Substitutions in a minibinder against a Suppressor of fused-like domain-containing protein

Target, a Suppressor of fused-like domain-containing protein from Actinomycetes (possibly a single domain): MATGEDARIAALERHVREFWQGHAVEPVTWEDNPVLDLAPGFATYRVAPRNEGEGWTYVTVGSSVHEAGGGTEFFLVAPTAERAHAETLGMVSHLHSFEEYRLDVGSVIDLGGPWTDGSRMDHLLVSPPYPYGPALEWAPEEAGGARFLWLLPIHRSEAALIGTESLDAFEELLEAEGVNVLDLDRPPLF

Starting binder: MTIRLTWRWEKTEDGILKFDYEVRVDDDDYIEIVIVKDKDDGKVYEKIIRRNGDEEEVQETVIR

Predicted complex (target, then binder):
């Protein structure tokens, strides 16, 4: 029997597929890591690039479903398709479900190692999806009005700046220096 | 807020899938989450271990 949660999950999936229309969008269906099985209806979707210049997107559907308001869904964009990105989203979604670890814009996750193979970036920043726009960020009412937030890879020194100064200070430096945060090989700001 | 996330994954010879991750805000207080999927019954078990200094609280739940 379909529930209100099933309808929200279907609407979230539709939101994802509509935003990435023209991409191959497939659920990640691995049976051998239980972090992907933590909640009924939760799934991570993998969005293939349309060409070699685009990244692979991993995006949650169902992270937001048990929250009273709109709740939060997460995504990240990676240079290669790696199983680890779905695991990261599973962990992030699950830890977000604990009130004491609820994530929001400006939260920083220290991964203790590279976020993807070959990268020097070892932190993720929970960020509004500025390059992707409000059409992705704000799901429609039938999807509970969920907010899609970006897990932006950042360097350790950048995470330190956010912690000592502020997210606004970091964002102002990115803008002032003309940093392309979509460049997944970018050097640290300092 | 900055959290430190560490994890390990294990598939035992008898087919138990174990994913163990720790969420740490500081040295004294953290949460460890152990997720186990038993291939025999297909159920997913969650063990939540909260540590406050030397004290430990354990919660176990069947998720699915």
């Amino acid at each position: 029997m379909a529930t209100g949660e099933d309808a929200r999950i279907a609407a979230l999936e539709r939101h994802v597929r509509e935003f990435w229309q023209g991409h191959a969008v497939e659920p990640v269906t691995w049976e051998d890591n239980p972090v992907l099985d933590l909640a009924p209806g939760f799934a991570t979707y993998r969005v293939a690039p349309r060409n070699e210049g685009e990244g692979w997107t991993y995006v949650t559907v169902g992270s937001s479903v048990h929250e009273a308001g709109g709740g939060t869904e997460f995504f990240l964009v990676a240079p290669t398709a790696e199983r680890a990105h779905a695991e990261t989203l599973g962990m992030v979604s699950h830890l977000h479900s604990f009130e004491e670890y609820r994530l929001d814009v400006g939260s920083v996750i220290d991964l203790g190692g590279p976020w993807t193979d070959g990268s020097r970036m070892d932190h993720l920043l929970v960020s509004p999806p500025y390059p992707y726009g409000p059409a992705l960020e704000w799901a429609p009412e039938e999807a509970g009005g969920a907010r899609f937030l970006w897990l932006l890879p950042i360097h350790r020194s950048e995470a330190a700046l956010i912690g000592t100064e502020s997210l606004d200070a970091f964002e102002e430096l990115l803008e002032a220096e003309g940093v392309n945060v979509l460049d997944l090989d970018r050097p640290p700001l300092f | 807020m900055t959290i430190r996330l560490t994890w390990r994954w294990e598939k035992t010879e008898d087919g138990i899938l174990k994913f163990d991750y720790e969420v740490r805000v500081d040295d004294d207080d953290y949460i460890e989450i152990v997720i186990v999927k038993d291939k025999d019954d297909g159920k997913v078990y969650e063990k939540i271990i909260r540590r406050n200094g030397d004290e430990e609280e354990v919660q176990e739940t069947v998720i699915r």

All structures and effects on binding were predicted computationally rather than measured.

1. The binder with Leu17Tyr (strand 2) and Ile35Leu (strand 3) was expected to bind the target more avidly than the starting design. Leu17 had rested against target Asp32 and Pro34, and the larger tyrosine also reached target Trp30 and Asn33. Leu35 stayed against target Pro34 and Val35 but lost Leu38. Elsewhere, binder Lys37 gained contact with target Asp32, and binder Arg64 with target Ala39 and Pro40. An aromatic ring may cover the target loop at Asp32 and Asn33 more fully, although neither substitution was tested alone. Both were carried forward in the running best.

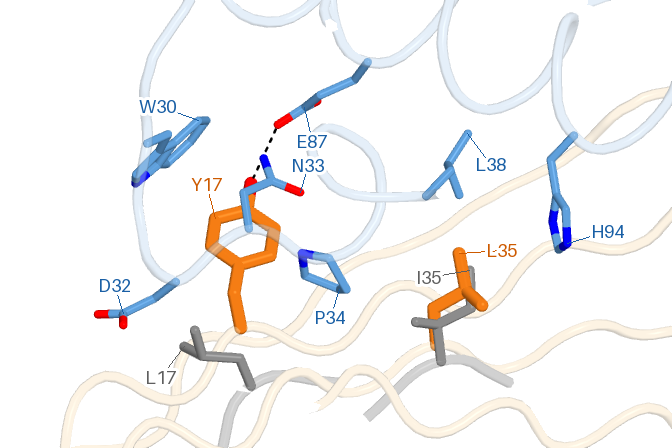
Leu17Tyr and Ile35Leu with target Trp30, Asp32, Asn33, Pro34 and Leu38, showing old side chains in gray, new ones in orange and target residues in blue. Only one of the repeated predictions is pictured each time, with dashes for its possible hydrogen bonds; the description keeps to bonds found in a majority of the models.

2. Leu5His (strand 1) with Arg50His (strand 4) was flagged for a large drop in predicted affinity. Binder Leu5 had lain against target Ile109 and formed a backbone hydrogen bond with Asp110, while binder Arg50 had made a salt bridge with target Glu100. The variant could not be placed reliably on the target, so its contacts were unknown. Histidine is more polar than leucine and, unlike arginine, mostly uncharged, so either site could have suffered. The pair was discarded.

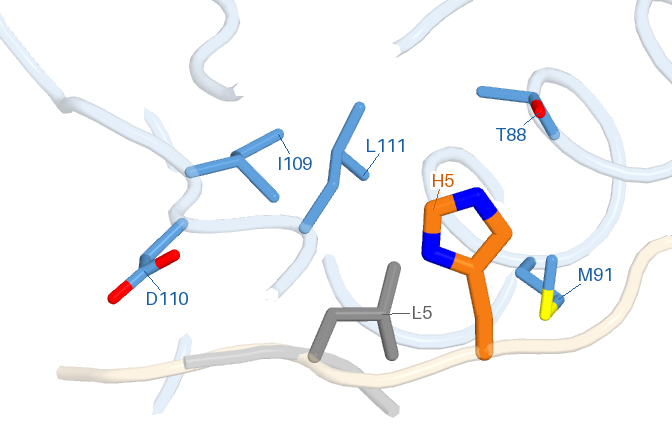
Leu5His, superimposed on the earlier design's pose, with target Met91, Ile109, Asp110 and Leu111.

3. The prediction for Phe19Arg (strand 2) read as a probable loss in affinity relative to the running best. The phenylalanine had contacted Val35, Glu87 and Met91, all in target helices. Arginine kept Met91 and formed a salt bridge with Glu87, but no longer reached Val35. The new charge pair apparently did not repay the loss of a ring from these largely nonpolar surroundings, where a charged group is costly to strip of water. Phe19 was retained.

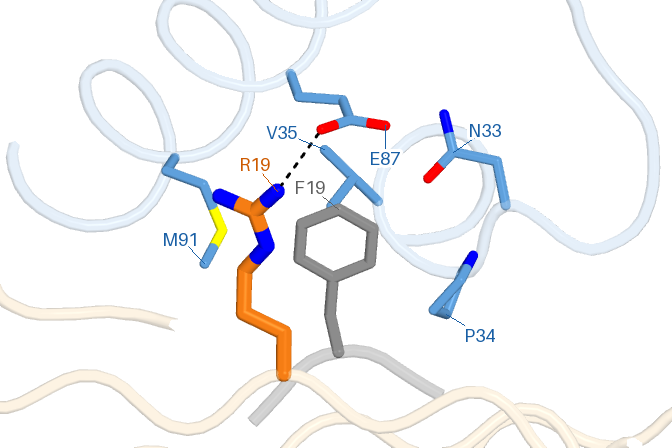
Phe19Arg with target Val35, Glu87 and Met91.

4. Tyr21Phe (strand 2) appeared to leave predicted affinity higher. Both rings sat against the target's helical residues Met91 and His94, but removing the hydroxyl eliminated a hydrogen bond to His94. Binder Ile3 also gained contact with target Ile109. A partly buried hydroxyl can cost more in lost hydration than its hydrogen bond returns, which may explain the preference for a plain ring. Phe21 joined the running best.

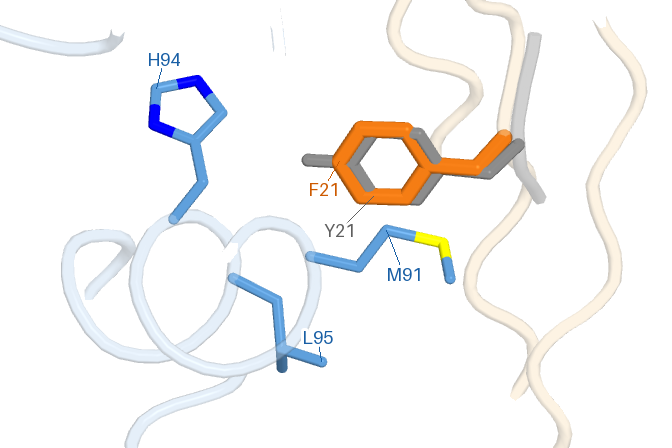
Tyr21Phe with target Met91, His94 and Leu95.

5. Modelled binding after Ile3Met (strand 1) and Tyr17Lys (strand 2) was, tentatively, much reduced. Met3 preserved the backbone hydrogen bonds to target Val108 and Asp110, but its side chain lay against target Tyr101 and Leu103 instead of Leu95 and Ile109. Lys17 touched only target Asp32, giving up the tyrosine's contacts with Asn33 and Pro34 and its hydrogen bond to Asn33. Binder Trp7 also lost target Leu111. Exchanging a branched side chain and a ring for flexible chains may have loosened both sites. Neither substitution was kept.

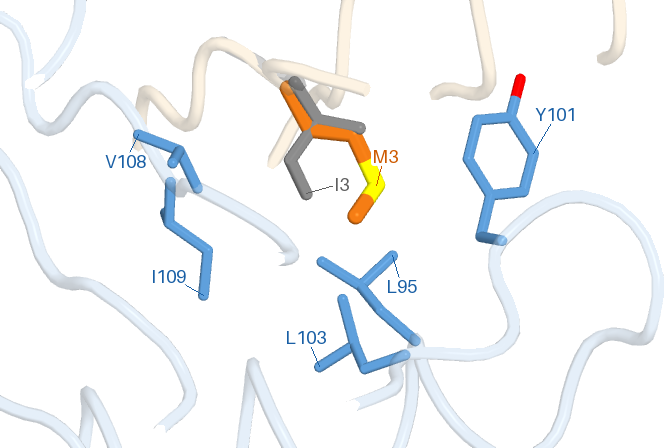
Ile3Met with target Leu95, Tyr101, Leu103 and Ile109.

6. With Met1Lys (N-terminal loop) and Trp9Ser (strand 1), computed affinity improved over the running best. Met1 had contacted target Tyr101 and hydrogen-bonded to the Val108 backbone, whereas Lys1 only grazed Val108. Trp9 had only brushed target Glu87, and Ser9 made no lasting contact. Binder Leu5 gained target Leu95, while binder Ile3 lost both Leu95 and Ile109. These contacts did not explain the improvement. Both substitutions were carried forward.

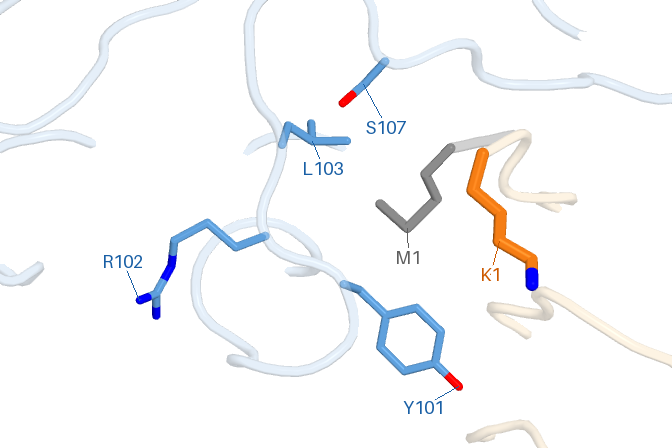
Met1Lys with target Tyr101, Arg102, Leu103 and Ser107.

7. The binder with Arg4Leu (strand 1), Ile31Leu (strand 3), Glu46Asp (strand 4) and Arg64Thr (C-terminal loop) was expected to bind far less avidly than the running best. The first three kept their target partners: Asp110 for position 4, Phe98 and Tyr101 for position 31, and a hydrogen bond to His94 for position 46. Arg64 had stretched across target Asp37, Ala39 and Pro40, making a salt bridge to Asp37 and a hydrogen bond to the Ala39 backbone. The short, neutral threonine merely rested against Ala39. This was the most visible loss, but the other substitutions could also have contributed. All four were discarded.

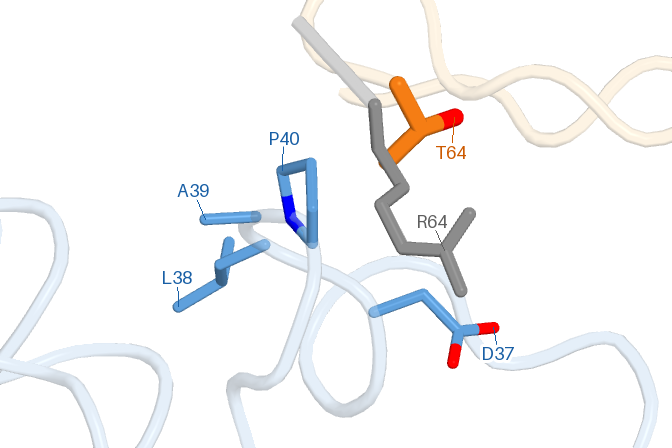
Arg64Thr with target Asp37, Leu38, Ala39 and Pro40.

8. Tyr30Phe (strand 3) with Ile63Arg (C-terminal loop) registered as essentially flat in predicted affinity. Either ring at binder position 30 only skimmed target Tyr101. Ile63 had been at the edge of contact with target Leu38 and His94, and the longer arginine settled against His94 without evident benefit. Both side chains seemed peripheral to the interface, and the running best was unchanged.

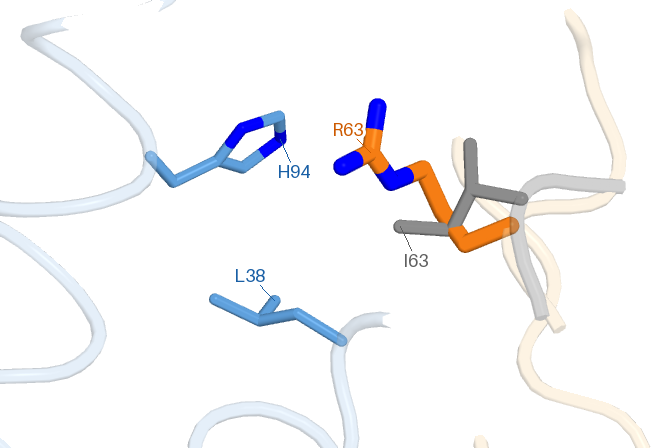
Ile63Arg with target Leu38 and His94.

9. The prediction for Thr2Tyr (strand 1), Asp29Asn and Tyr30Trp (both strand 3), and Val62Gln (strand 5) read as a probable gain in affinity. Thr2 had touched only target Val108, whereas tyrosine extended across the target's strand residues to Asp110 and His123 and hydrogen-bonded to both. Binder Trp30 gained a backbone hydrogen bond to target Tyr101. Position 29 remained barely in contact with Tyr101, and position 62 had no stable partner before or after. The wider reach of Tyr2 offered a plausible explanation, although it was not isolated. All four entered the running best.

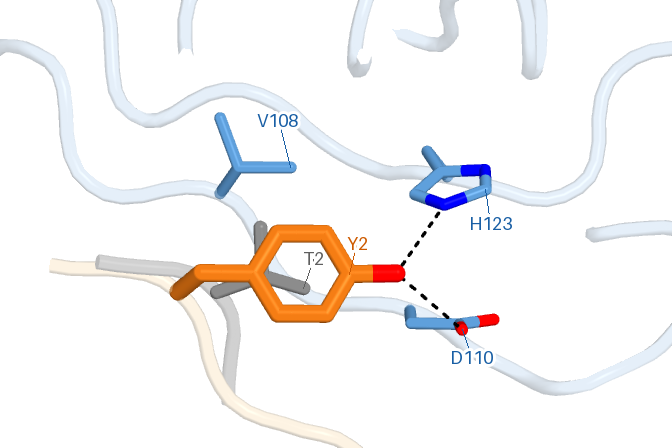
Thr2Tyr with target Val108, Asp110 and His123.

10. Val25Leu (strand 2) with Glu55Lys (strand 5) seemed to leave predicted affinity about where it was. Leucine turned a glancing contact with target Tyr101 into a fuller one, and binder Ile31 gained a backbone hydrogen bond to the same residue. Position 55 had no persistent target contact with either charge. Extra contact with this target loop thus brought no evident net advantage, and the pair was not adopted.

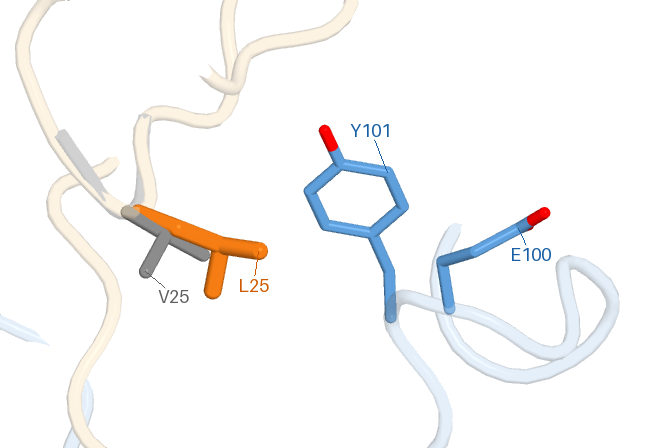
Val25Leu with target Glu100 and Tyr101.

11. Modelled binding after Arg50Glu (strand 4) and Arg64Lys (C-terminal loop) was tentatively reduced. Glu50 replaced the salt bridge to target Glu100 with two neighboring negative charges. Lys64 kept the salt bridge to target Asp37 and the contacts with Ala39 and Pro40, but lost Leu38 and the hydrogen bond to the Ala39 backbone. Both charge repulsion and the loss of arginine's broad hydrogen-bonding group could have mattered. Neither substitution was kept.

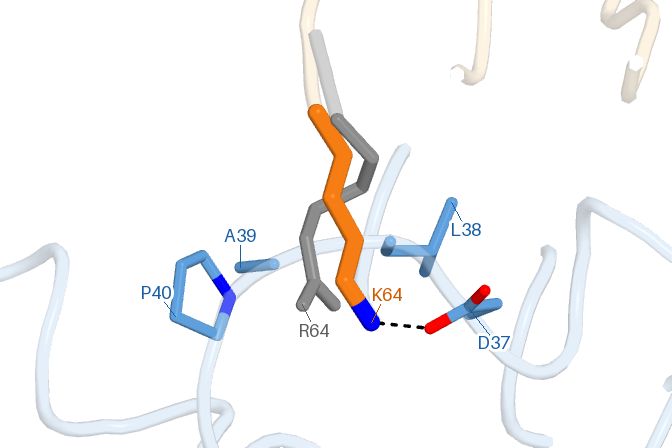
Arg64Lys with target Asp37, Leu38, Ala39 and Pro40.

12. With Arg50Glu alone, computed affinity diminished versus the running best. The salt bridge to target Glu100 was again absent, and in this model Glu50 only brushed target Tyr101. This round showed that the charge reversal was sufficient for a predicted loss, most likely because it removed the attraction to Glu100. Arg50 was retained.

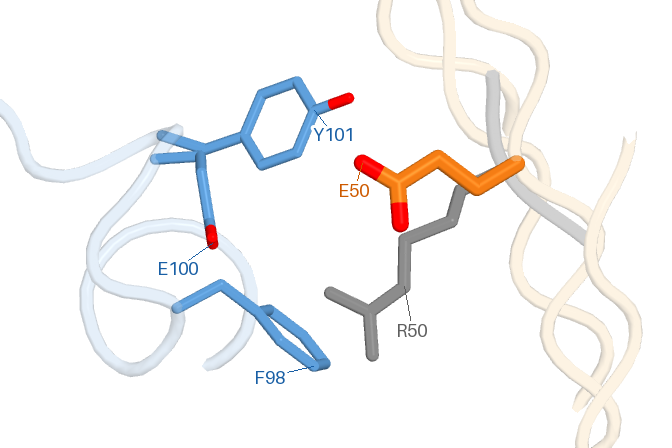
Arg50Glu with target Phe98, Glu100 and Tyr101.

13. The binder with Lys39Ser, in a loop, was expected to bind about as avidly as the running best. Neither residue made sustained contact with the target, which probably explains why removing this positive charge mattered so little. The substitution was not carried forward.

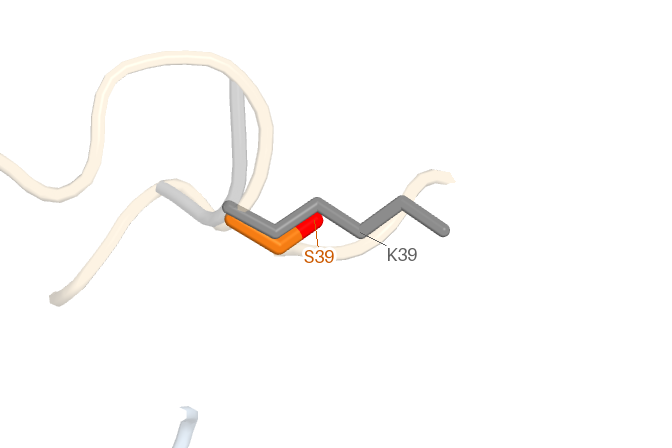
Lys39Ser, with no target residue near enough to be drawn.

14. Leu5His (strand 1) with Arg64Trp (C-terminal loop) was flagged for a steep fall in predicted affinity. Leu5 had nestled against target Met91 and Ile109 and hydrogen-bonded to the Asp110 backbone, whereas histidine touched only Leu111. Trp64 still contacted target Ala39 and Pro40 and hydrogen-bonded to the Asp37 backbone, but could not form the salt bridge. Binder Phe21 and Ile31 also lost target His94 and Phe98, respectively. Together with round 2, this suggested that a polar ring suits position 5 poorly, although both variants also removed a salt-bridging arginine. The pair was discarded.

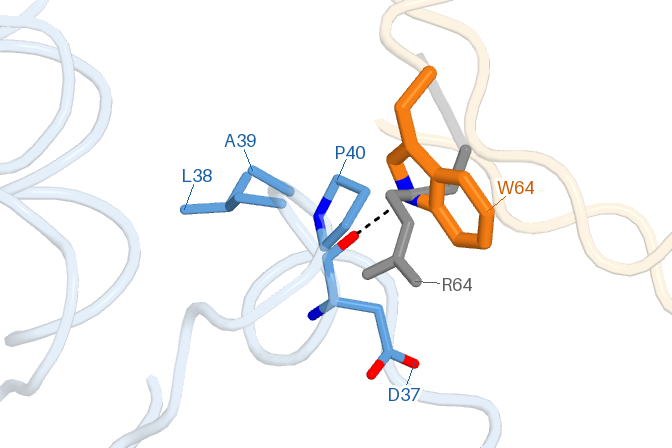
Arg64Trp with target Asp37, Leu38, Ala39 and Pro40.

15. The prediction for Trp7Ser (strand 1) with Arg64Lys (C-terminal loop) pointed to a large loss in affinity. Trp7 had spanned target Met91 and Leu111, while the small serine reached only Met91. Lys64 held its salt bridge to target Asp37 but lost Leu38, Ala39 and Pro40. Uncovering the hydrophobic surface beneath the tryptophan was a likely cost, though it could not be separated from the reduced contact at position 64. The running best was unchanged.

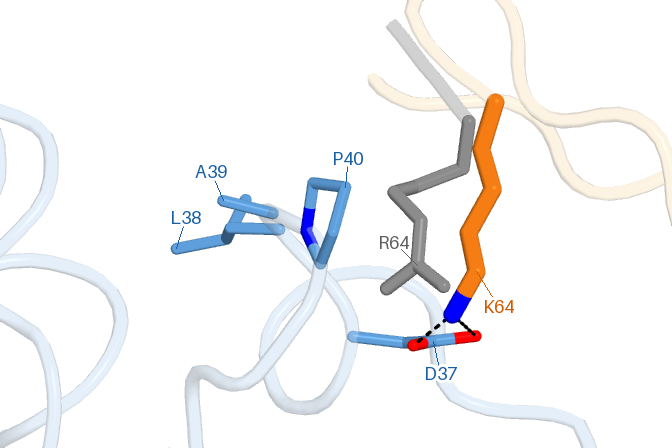
Arg64Lys with target Asp37, Leu38, Ala39 and Pro40.

16. Lys1Glu and Ile63Val, in the two terminal loops, appeared to leave predicted affinity far lower. In the running best, Lys1 hydrogen-bonded to the backbones of target Arg102 and Val108, and glutamate kept only the Val108 bond. Position 63 scarcely touched target Leu38 in either form. Binder Ile3 shifted from target Ile109 to Leu95, binder Phe21 lost target His94, and binder Trp30 lost its bond to target Tyr101. A negative charge may be unwelcome near the target loop bearing Glu100, but Lys1Glu was not tested alone. Neither substitution was kept.

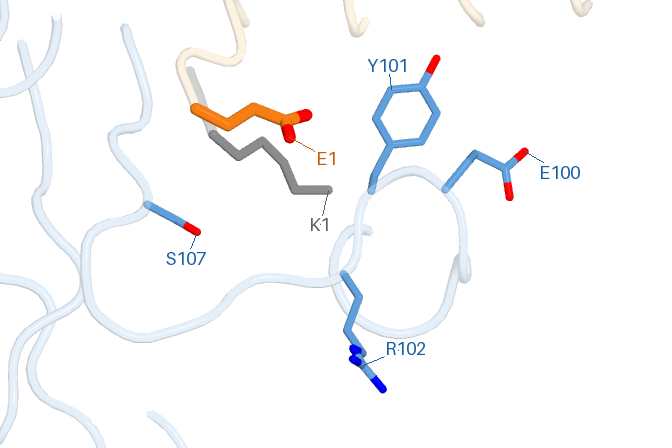
Lys1Glu with target Glu100, Tyr101, Arg102 and Ser107.

The best design overall came from round 9 and was predicted to bind far better than the starting binder. It carried Met1Lys, Thr2Tyr, Trp9Ser, Leu17Tyr, Tyr21Phe, Asp29Asn, Tyr30Trp, Ile35Leu and Val62Gln.

Final binder: KYIRLTWRSEKTEDGIYKFDFEVRVDDDNWIEIVLVKDKDDGKVYEKIIRRNGDEEEVQETQIR

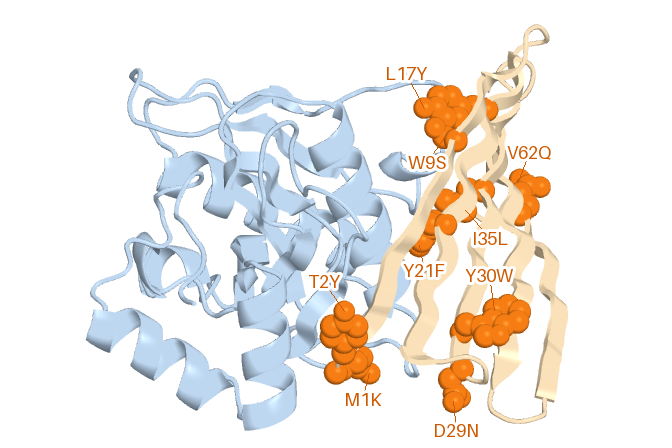
The final complex, with the target in pale blue, the binder in pale orange and side chains that differ from the start as orange spheres.

The predictions favored a binder whose first strand paired, backbone to backbone, with target Val108 and Asp110, beside a hydrophobic center. Branched aliphatic side chains at binder positions 3 and 5 and a large ring at 7 together covered target Met91, Ile109 and Leu111. Phenylalanine was preferred to arginine at 19 and to tyrosine at 21, each in a single substitution and despite the polar bond the alternative offered. Binder Val23, Ile31, Ile33 and Ile48 extended the nonpolar surface over target Leu95, Phe98 and Tyr101, although none was tested individually.

Around this center, the favored designs had tyrosines at binder positions 2 and 17, combining ring contact with hydrogen bonds, and leucine at 35 against target Pro34 and Val35. They also placed positive charges at the target's loops: binder Arg50 at Glu100 and, on evidence from combined substitutions only, binder Arg64 at Asp37 and binder Lys1 at the Arg102 backbone. The predictions argued against polar or charged replacements in the hydrophobic center, acidic residues near target Glu100, and replacing the arginine at position 64.